# Substitutions in a minibinder against inorganic diphosphatase

Target, inorganic diphosphatase: MLRTWIGQSVKVVIDRPLGSQHTQHGFTYPVNYGYVPGVPAPDGEDLDAYVLGIDYPLHEFVGVCIAVIHRLDDKDDKLVLAKEGQNFTDEEILTLTAFQEQWFTPVLLRNSSTISAKSVKE

Starting binder: GREEEEEAIMRELLEMIASWSVSETMRRRMERLARRLVERGYSLETIEQPLYELRRRYRRRNGQ

Here is the predicted structure of the unmutated complex.
Amino acid sequence: MLRTWIGQSVKVVIDRPLGSQHTQHGFTYPVNYGYVPGVPAPDGEDLDAYVLGIDYPLHEFVGVCIAVIHRLDDKDDKLVLAKEGQNFTDEEILTLTAFQEQWFTPVLLRNSSTISAKSVKE
Amino acid sequence: GREEEEEAIMRELLEMIASWSVSETMRRRMERLARRLVERGYSLETIEQPLYELRRRYRRRNGQ
């Protein structure tokens, strides 16, 4: 199911722009982060998405889904988007999303392959 | 010391979670996550981050 997003153009709403602070606890988002409107994740909440490769804050984005982050110890999966034609290695993706994924055991899903994110944490 | 520090952190996290208007299912999920991260030795401020993320997702679906 979620692997079918890989390679598709996806529109997301950015509710946590790059550089924004959470008003209640003050941490700063190092990437643009948001969600796909009207599409639930496996846990029934909105399907979230990281946007990589954009160095300024966004309000929305249309990009290519280059990977899916699947958490082995949680029901919350996330899309990884980039501009068409922009490439990221598995290690780059895991590093750029670690600010939020470091608390979990993520597995990176790409076309026909699964890359364990545990090696990045160690 | 360490056990007392972990207990103090957990108590504060439980109070924070209890102050939020979330379903019992989401509350239990937050408490399990908090317990796991305390046991791994993370600080209060560090553990708050993924808990606020869960709250953000919950409130977005519930129009808050």

All structures and outcomes here are computed predictions, with no experimental confirmation.

## Round 1: R57K and Y58W

In binder helix 3, Arg57 forms salt bridges with target Asp43, Asp48 and Asp76, while Tyr58 grazes target Glu45. The predicted interface is about as good as that of the parent sequence, which is retained. Lys57 keeps all three bridges but loses a hydrogen bond to the target's Asp46 backbone, and Trp58 remains peripheral. Preserving the charge probably suffices.

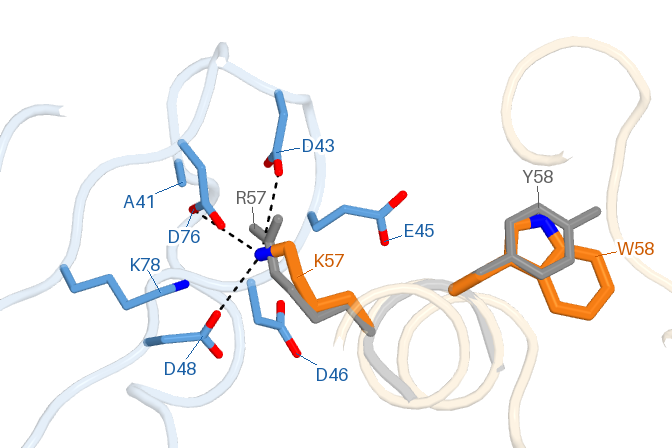
R57K and Y58W near target Asp43, Glu45, Asp48 and Asp76, with old side chains gray, new ones orange and target residues blue. In every panel, a dashed line is a polar contact in that particular model; a bond that most other predictions lack is treated as absent in the text.

## Round 2: Y52F

Binder Tyr52, in helix 3, rests against target His22, Gln24 and His25. The computed verdict is neutral, and the parent sequence stands. Phe52 touches the same residues, suggesting that the hydroxyl contributes little.

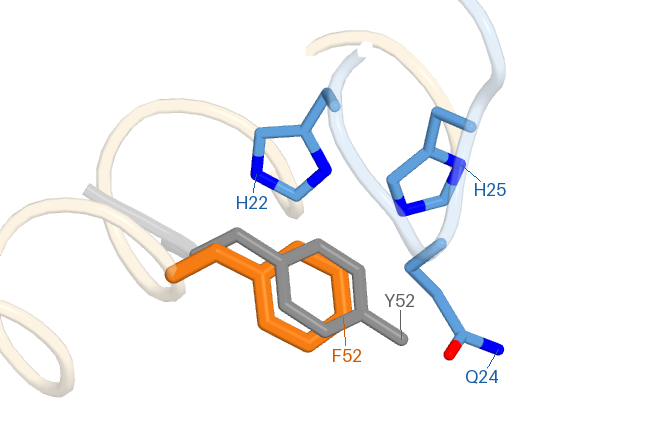
Y52F beside target His22, Gln24 and His25.

## Round 3: Q49R and N62H

In binder helix 3, Gln49 brushes target His25, Phe27, Phe99 and Trp103, and Asn62 has no stable contact. With both substitutions introduced, predicted affinity rises, and both enter the parent sequence. Arg49 lies against Phe27 and Trp103 and hydrogen-bonds to the Phe99 backbone, while His62 only skims target Glu45. Binder Glu48 also gains a hydrogen bond to target His25. Arginine suits aromatic surfaces, but this round cannot apportion the credit.

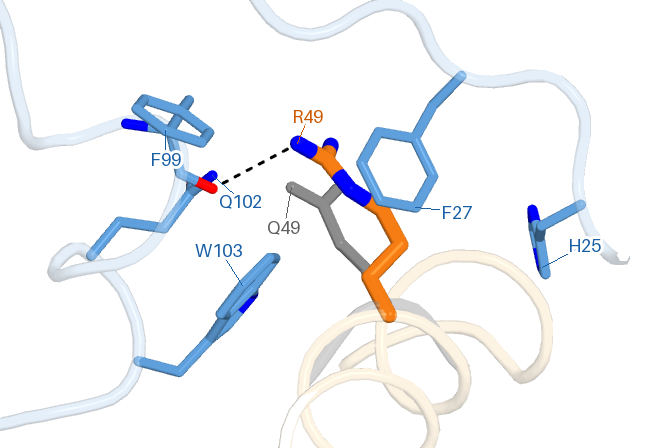
Q49R among target His25, Phe27, Phe99 and Trp103.

## Round 4: E48M

Binder Glu48, in helix 3, contacts and hydrogen-bonds to target His25. The substitution appears to impair modelled binding and is dropped. Met48 scarcely reaches the histidine, and losing the polar pairing probably explains the decline.

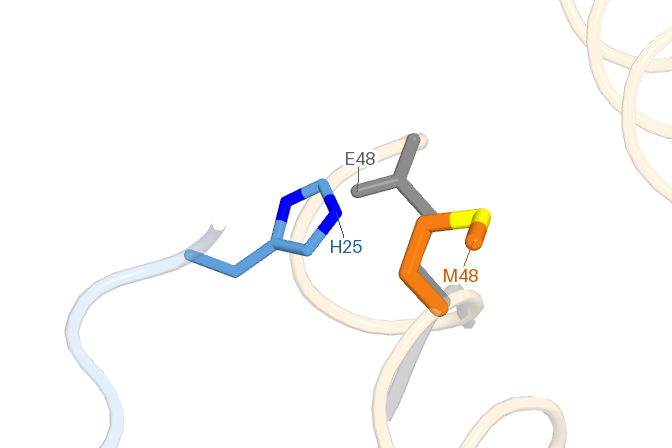
E48M beside target His25.

## Round 5: R57F and R60S

Binder Arg57 bridges target Asp43, Asp48 and Asp76; Arg60, a turn further along, bridges target Asp15, Asp46 and Asp48. The predicted interface is far worse than that of the parent sequence, and both substitutions are discarded. No reliable bound arrangement emerges. Removing two positive charges from this acidic patch is the likely cause, although their shares are unresolved.

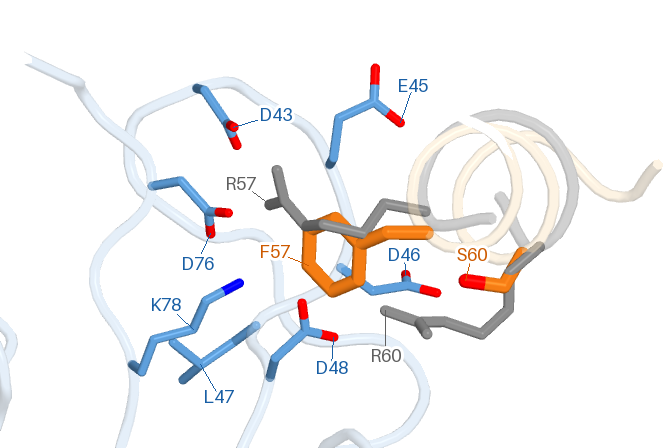
R57F and R60S overlaid on the parent's pose, near target Asp43, Asp46, Asp48 and Asp76.

## Round 6: R29H and L37Y

In binder helix 2, Arg29 pairs with target Asp43 and Asp74, and Leu37 sits against target Trp103. The computed verdict is a large loss, so neither substitution is kept. The variant cannot be placed with confidence. The shorter, mostly neutral histidine may forfeit the salt bridges, or tyrosine may crowd Trp103.

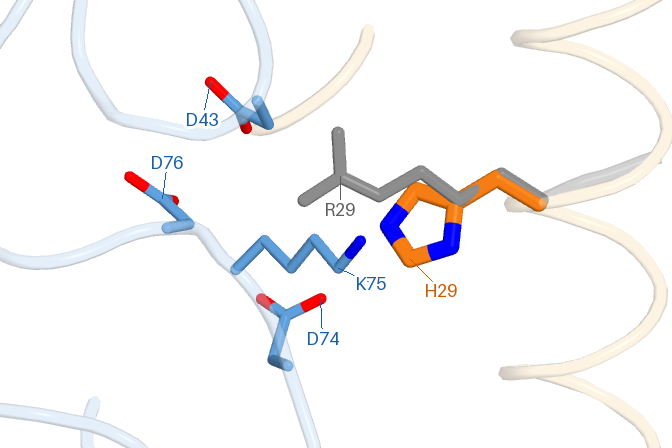
R29H overlaid on the parent's pose, near target Asp43 and Asp74.

## Round 7: R36P and L37I

In binder helix 2, Arg36 engages target Asp73 through a salt bridge and a backbone hydrogen bond, while Leu37 contacts target Trp103. With these substitutions, predicted affinity falls, and the parent sequence stays. The binding mode becomes uncertain. Proline removes the charge and may distort the helix, but isoleucine could also fit poorly.

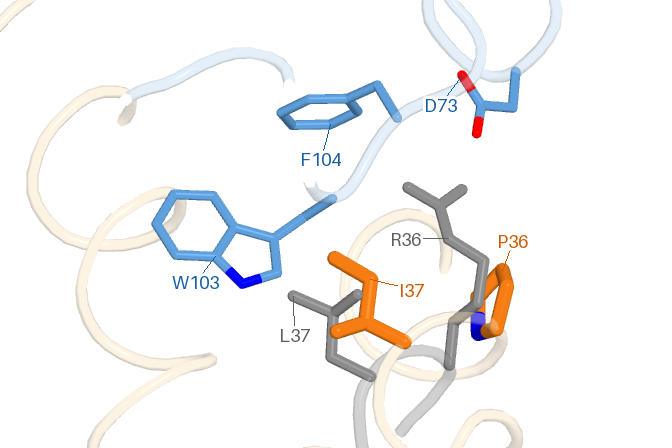
R36P and L37I near target Asp73, Trp103 and Phe104.

## Round 8: R60S

Binder Arg60 lies against target Tyr35 and bridges target Asp15, Asp46 and Asp48. The substitution appears to impair modelled binding severely and is rejected. No dependable complex is predicted. Serine probably lacks the charge and reach this site needs, and it alone could account for the loss in round 5.

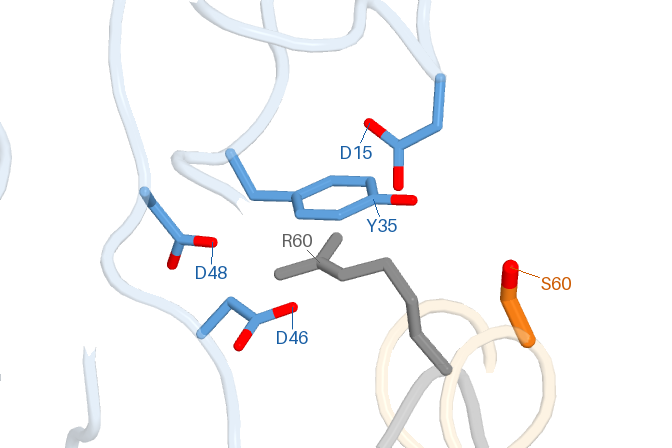
R60S near target Asp15, Tyr35, Asp46 and Asp48.

## Round 9: R29M and L33F

In binder helix 2, Arg29 bridges target Asp43 and Asp74, and Leu33 meets target Phe104. The predicted interface is much poorer than that of the parent sequence, which is retained. The variant has no well-defined placement. As in round 6, losing the charge at position 29 is a plausible cause, but the bulk of Phe33 may also matter.

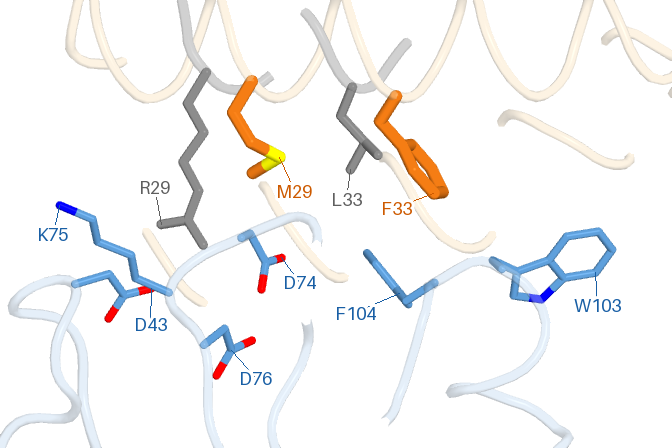
R29M and L33F near target Asp43, Asp74 and Phe104.

## Round 10: E45L and Y52H

In binder helix 3, Glu45 lightly touches target His25, and Tyr52 contacts target His22, Gln24 and His25. The computed verdict is neutral, and neither substitution is adopted. Leu45 settles against His25, while His52 leaves that residue, keeps His22 and hydrogen-bonds to Gln24. This loop region seems tolerant, though the two effects could cancel.

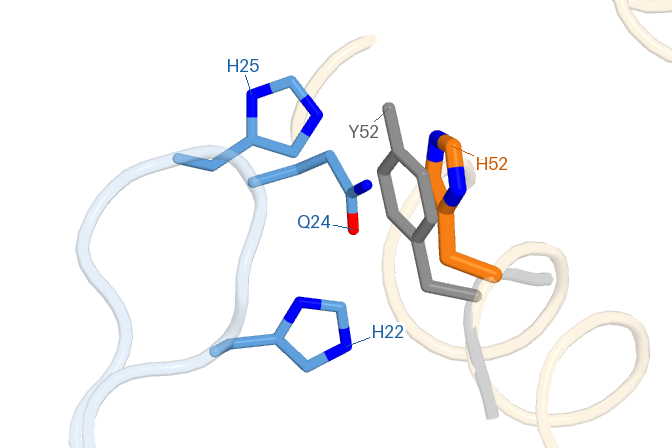
Y52H beside target His22, Gln24 and His25.

## Round 11: R60Q

Binder Arg60 supplies salt bridges to target Asp15, Asp46 and Asp48. With glutamine introduced, predicted affinity falls sharply, and arginine is retained. Again no trustworthy pose results. Glutamine is longer than serine and can donate hydrogen bonds, so the shared loss points to a need for positive charge, perhaps with arginine's reach.

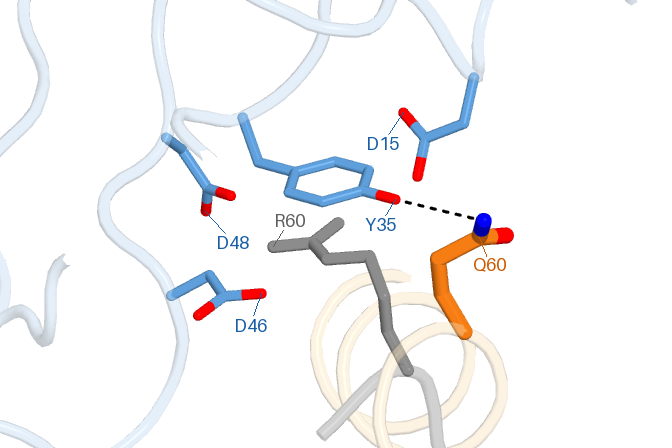
R60Q near target Asp15, Tyr35, Asp46 and Asp48.

## Round 12: R56Y

Binder Arg56, in helix 3, presses against the like-charged target Arg16; the salt bridges it makes in the starting design are absent in the current parent. The substitution appears to improve modelled binding and joins the parent sequence. Tyr56 lies against target Asp15 and Arg16 and hydrogen-bonds to Asp15. Relieved repulsion and the new bond probably outweigh the packing lost between binder Glu48 and target His25, and between binder Tyr52 and target His22.

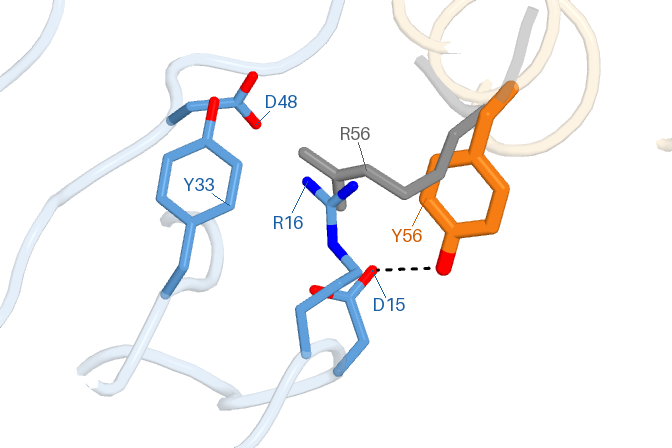
R56Y near target Asp15, Arg16, Tyr33 and Asp48.

## Round 13: H62W

Binder His62, at the end of helix 3, makes only glancing contact with target Glu45. The predicted interface is worse than that of the parent sequence, so histidine stays. Trp62 finds no lasting partner. Binder Arg61 switches its salt bridge from target Asp46 to Glu45, and binder Arg60 loses its packing against Asp46, suggesting an indirect effect.

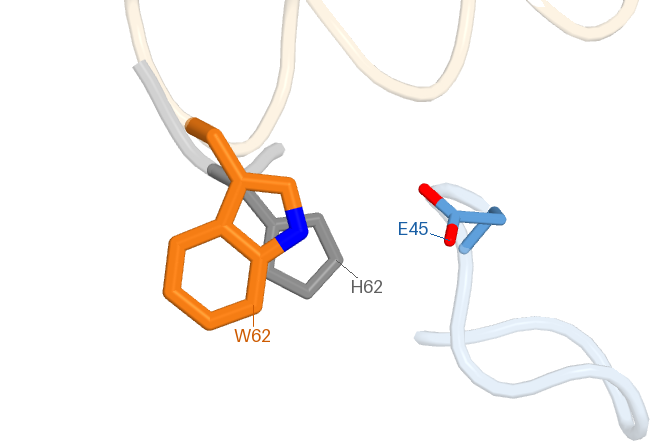
H62W near target Glu45.

## Round 14: R57Y and Y58I

Binder Arg57 bridges target Asp43, Asp48 and Asp76, while Tyr58 skims target Glu45. The computed verdict is a large loss, and the pair is discarded. No convincing bound pose remains. Lysine is tolerated at position 57 whereas both aromatic variants fare badly, which suggests a need for charge, although each carries a second substitution.

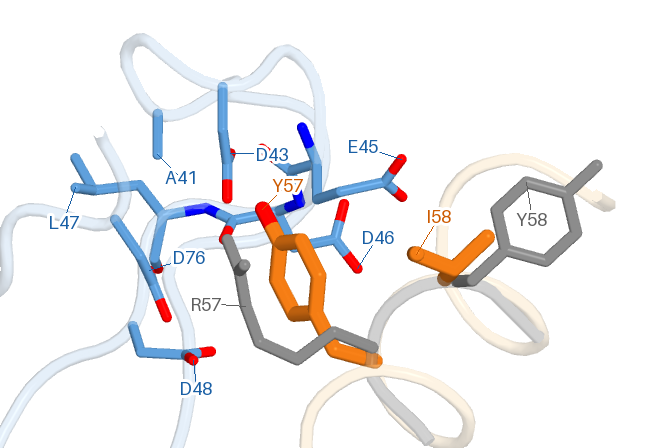
R57Y and Y58I overlaid on the parent's pose, near target Asp43, Glu45, Asp48 and Asp76.

## Round 15: R49N

Binder Arg49 contacts target Phe27 and Trp103 and hydrogen-bonds to the target's Phe99 backbone. With asparagine introduced, predicted affinity falls, and arginine is kept. Asn49 retains Trp103 and bonds to target His25 but loses Phe27 and Phe99. A long side chain seems necessary to span this site, supporting a role for Arg49 in round 3.

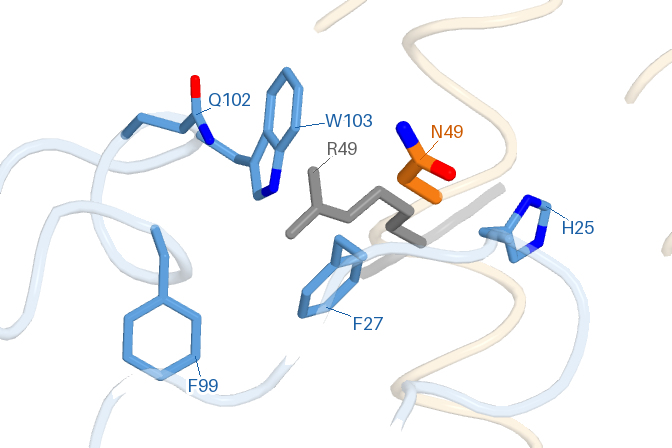
R49N among target His25, Phe27, Phe99 and Trp103.

## Round 16: L33K

Binder Leu33 rests on target Phe104. The substitution appears to weaken modelled binding greatly and is not carried forward. The variant's position on the target is unresolved. Despite nearby target aspartates, lysine probably pays a penalty for burying its charge at a hydrophobic contact.

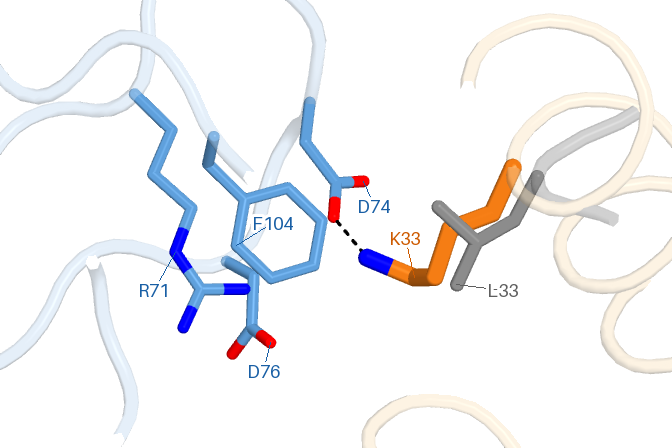
L33K near target Arg71, Asp74, Asp76 and Phe104.

## Round 17: T46A

Binder Thr46, in helix 3, sits against target Trp103. The predicted interface is better than that of the parent sequence, and the substitution is adopted. Ala46 hardly touches Trp103, but binder Glu48 and Tyr52 regain their packing against target His25 and His22, respectively. The smaller, helix-favoring alanine may let the helix seat better; its own contacts do not explain the gain.

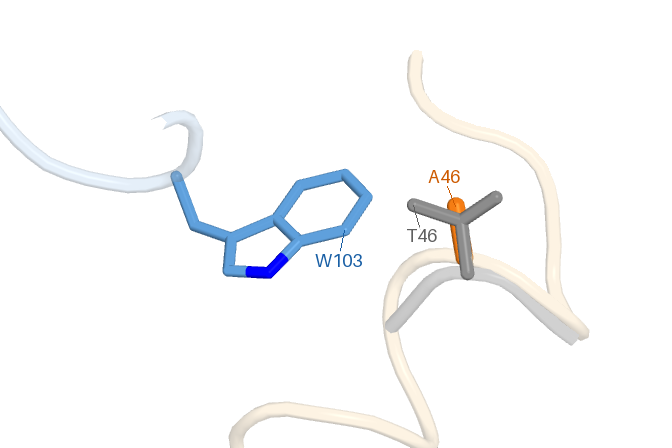
T46A beside target Trp103.

## Final design and target preferences

The best design carries T46A, Q49R, R56Y and N62H, and is predicted to bind far better than the starting binder.

Final sequence: GREEEEEAIMRELLEMIASWSVSETMRRRMERLARRLVERGYSLEAIERPLYELRYRYRRRHGQ

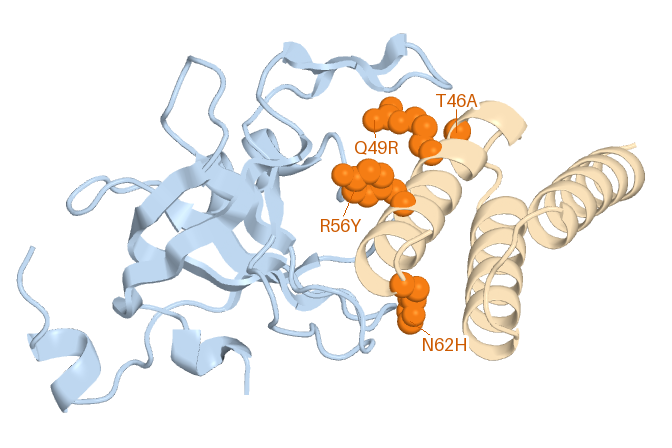
The final complex, with the target pale blue, the binder pale orange and side chains that differ from the start as orange spheres.

The predictions favor positive charge facing the target's aspartates: arginine at binder position 60 and arginine or lysine at 57. Binder Arg29 and Arg36 also appear worth keeping, though each is replaced only in paired substitutions. Beside target Arg16, however, binder position 56 does better with tyrosine, which can still bond to target Asp15.

Around target Trp103 and Phe104, the favored binder has leucines at 33 and 37, a small alanine at 46 and a long arginine at 49 that also reaches target Phe27 and Phe99. Glutamate is preferred to methionine at binder position 48, facing target His25, while position 52 accepts several ring side chains.

The predictions argue against neutralizing binder position 60, placing a charge at 33, shortening 49 or putting tryptophan at 62. On evidence from paired substitutions, they also disfavor aromatics at 57 and proline at 36.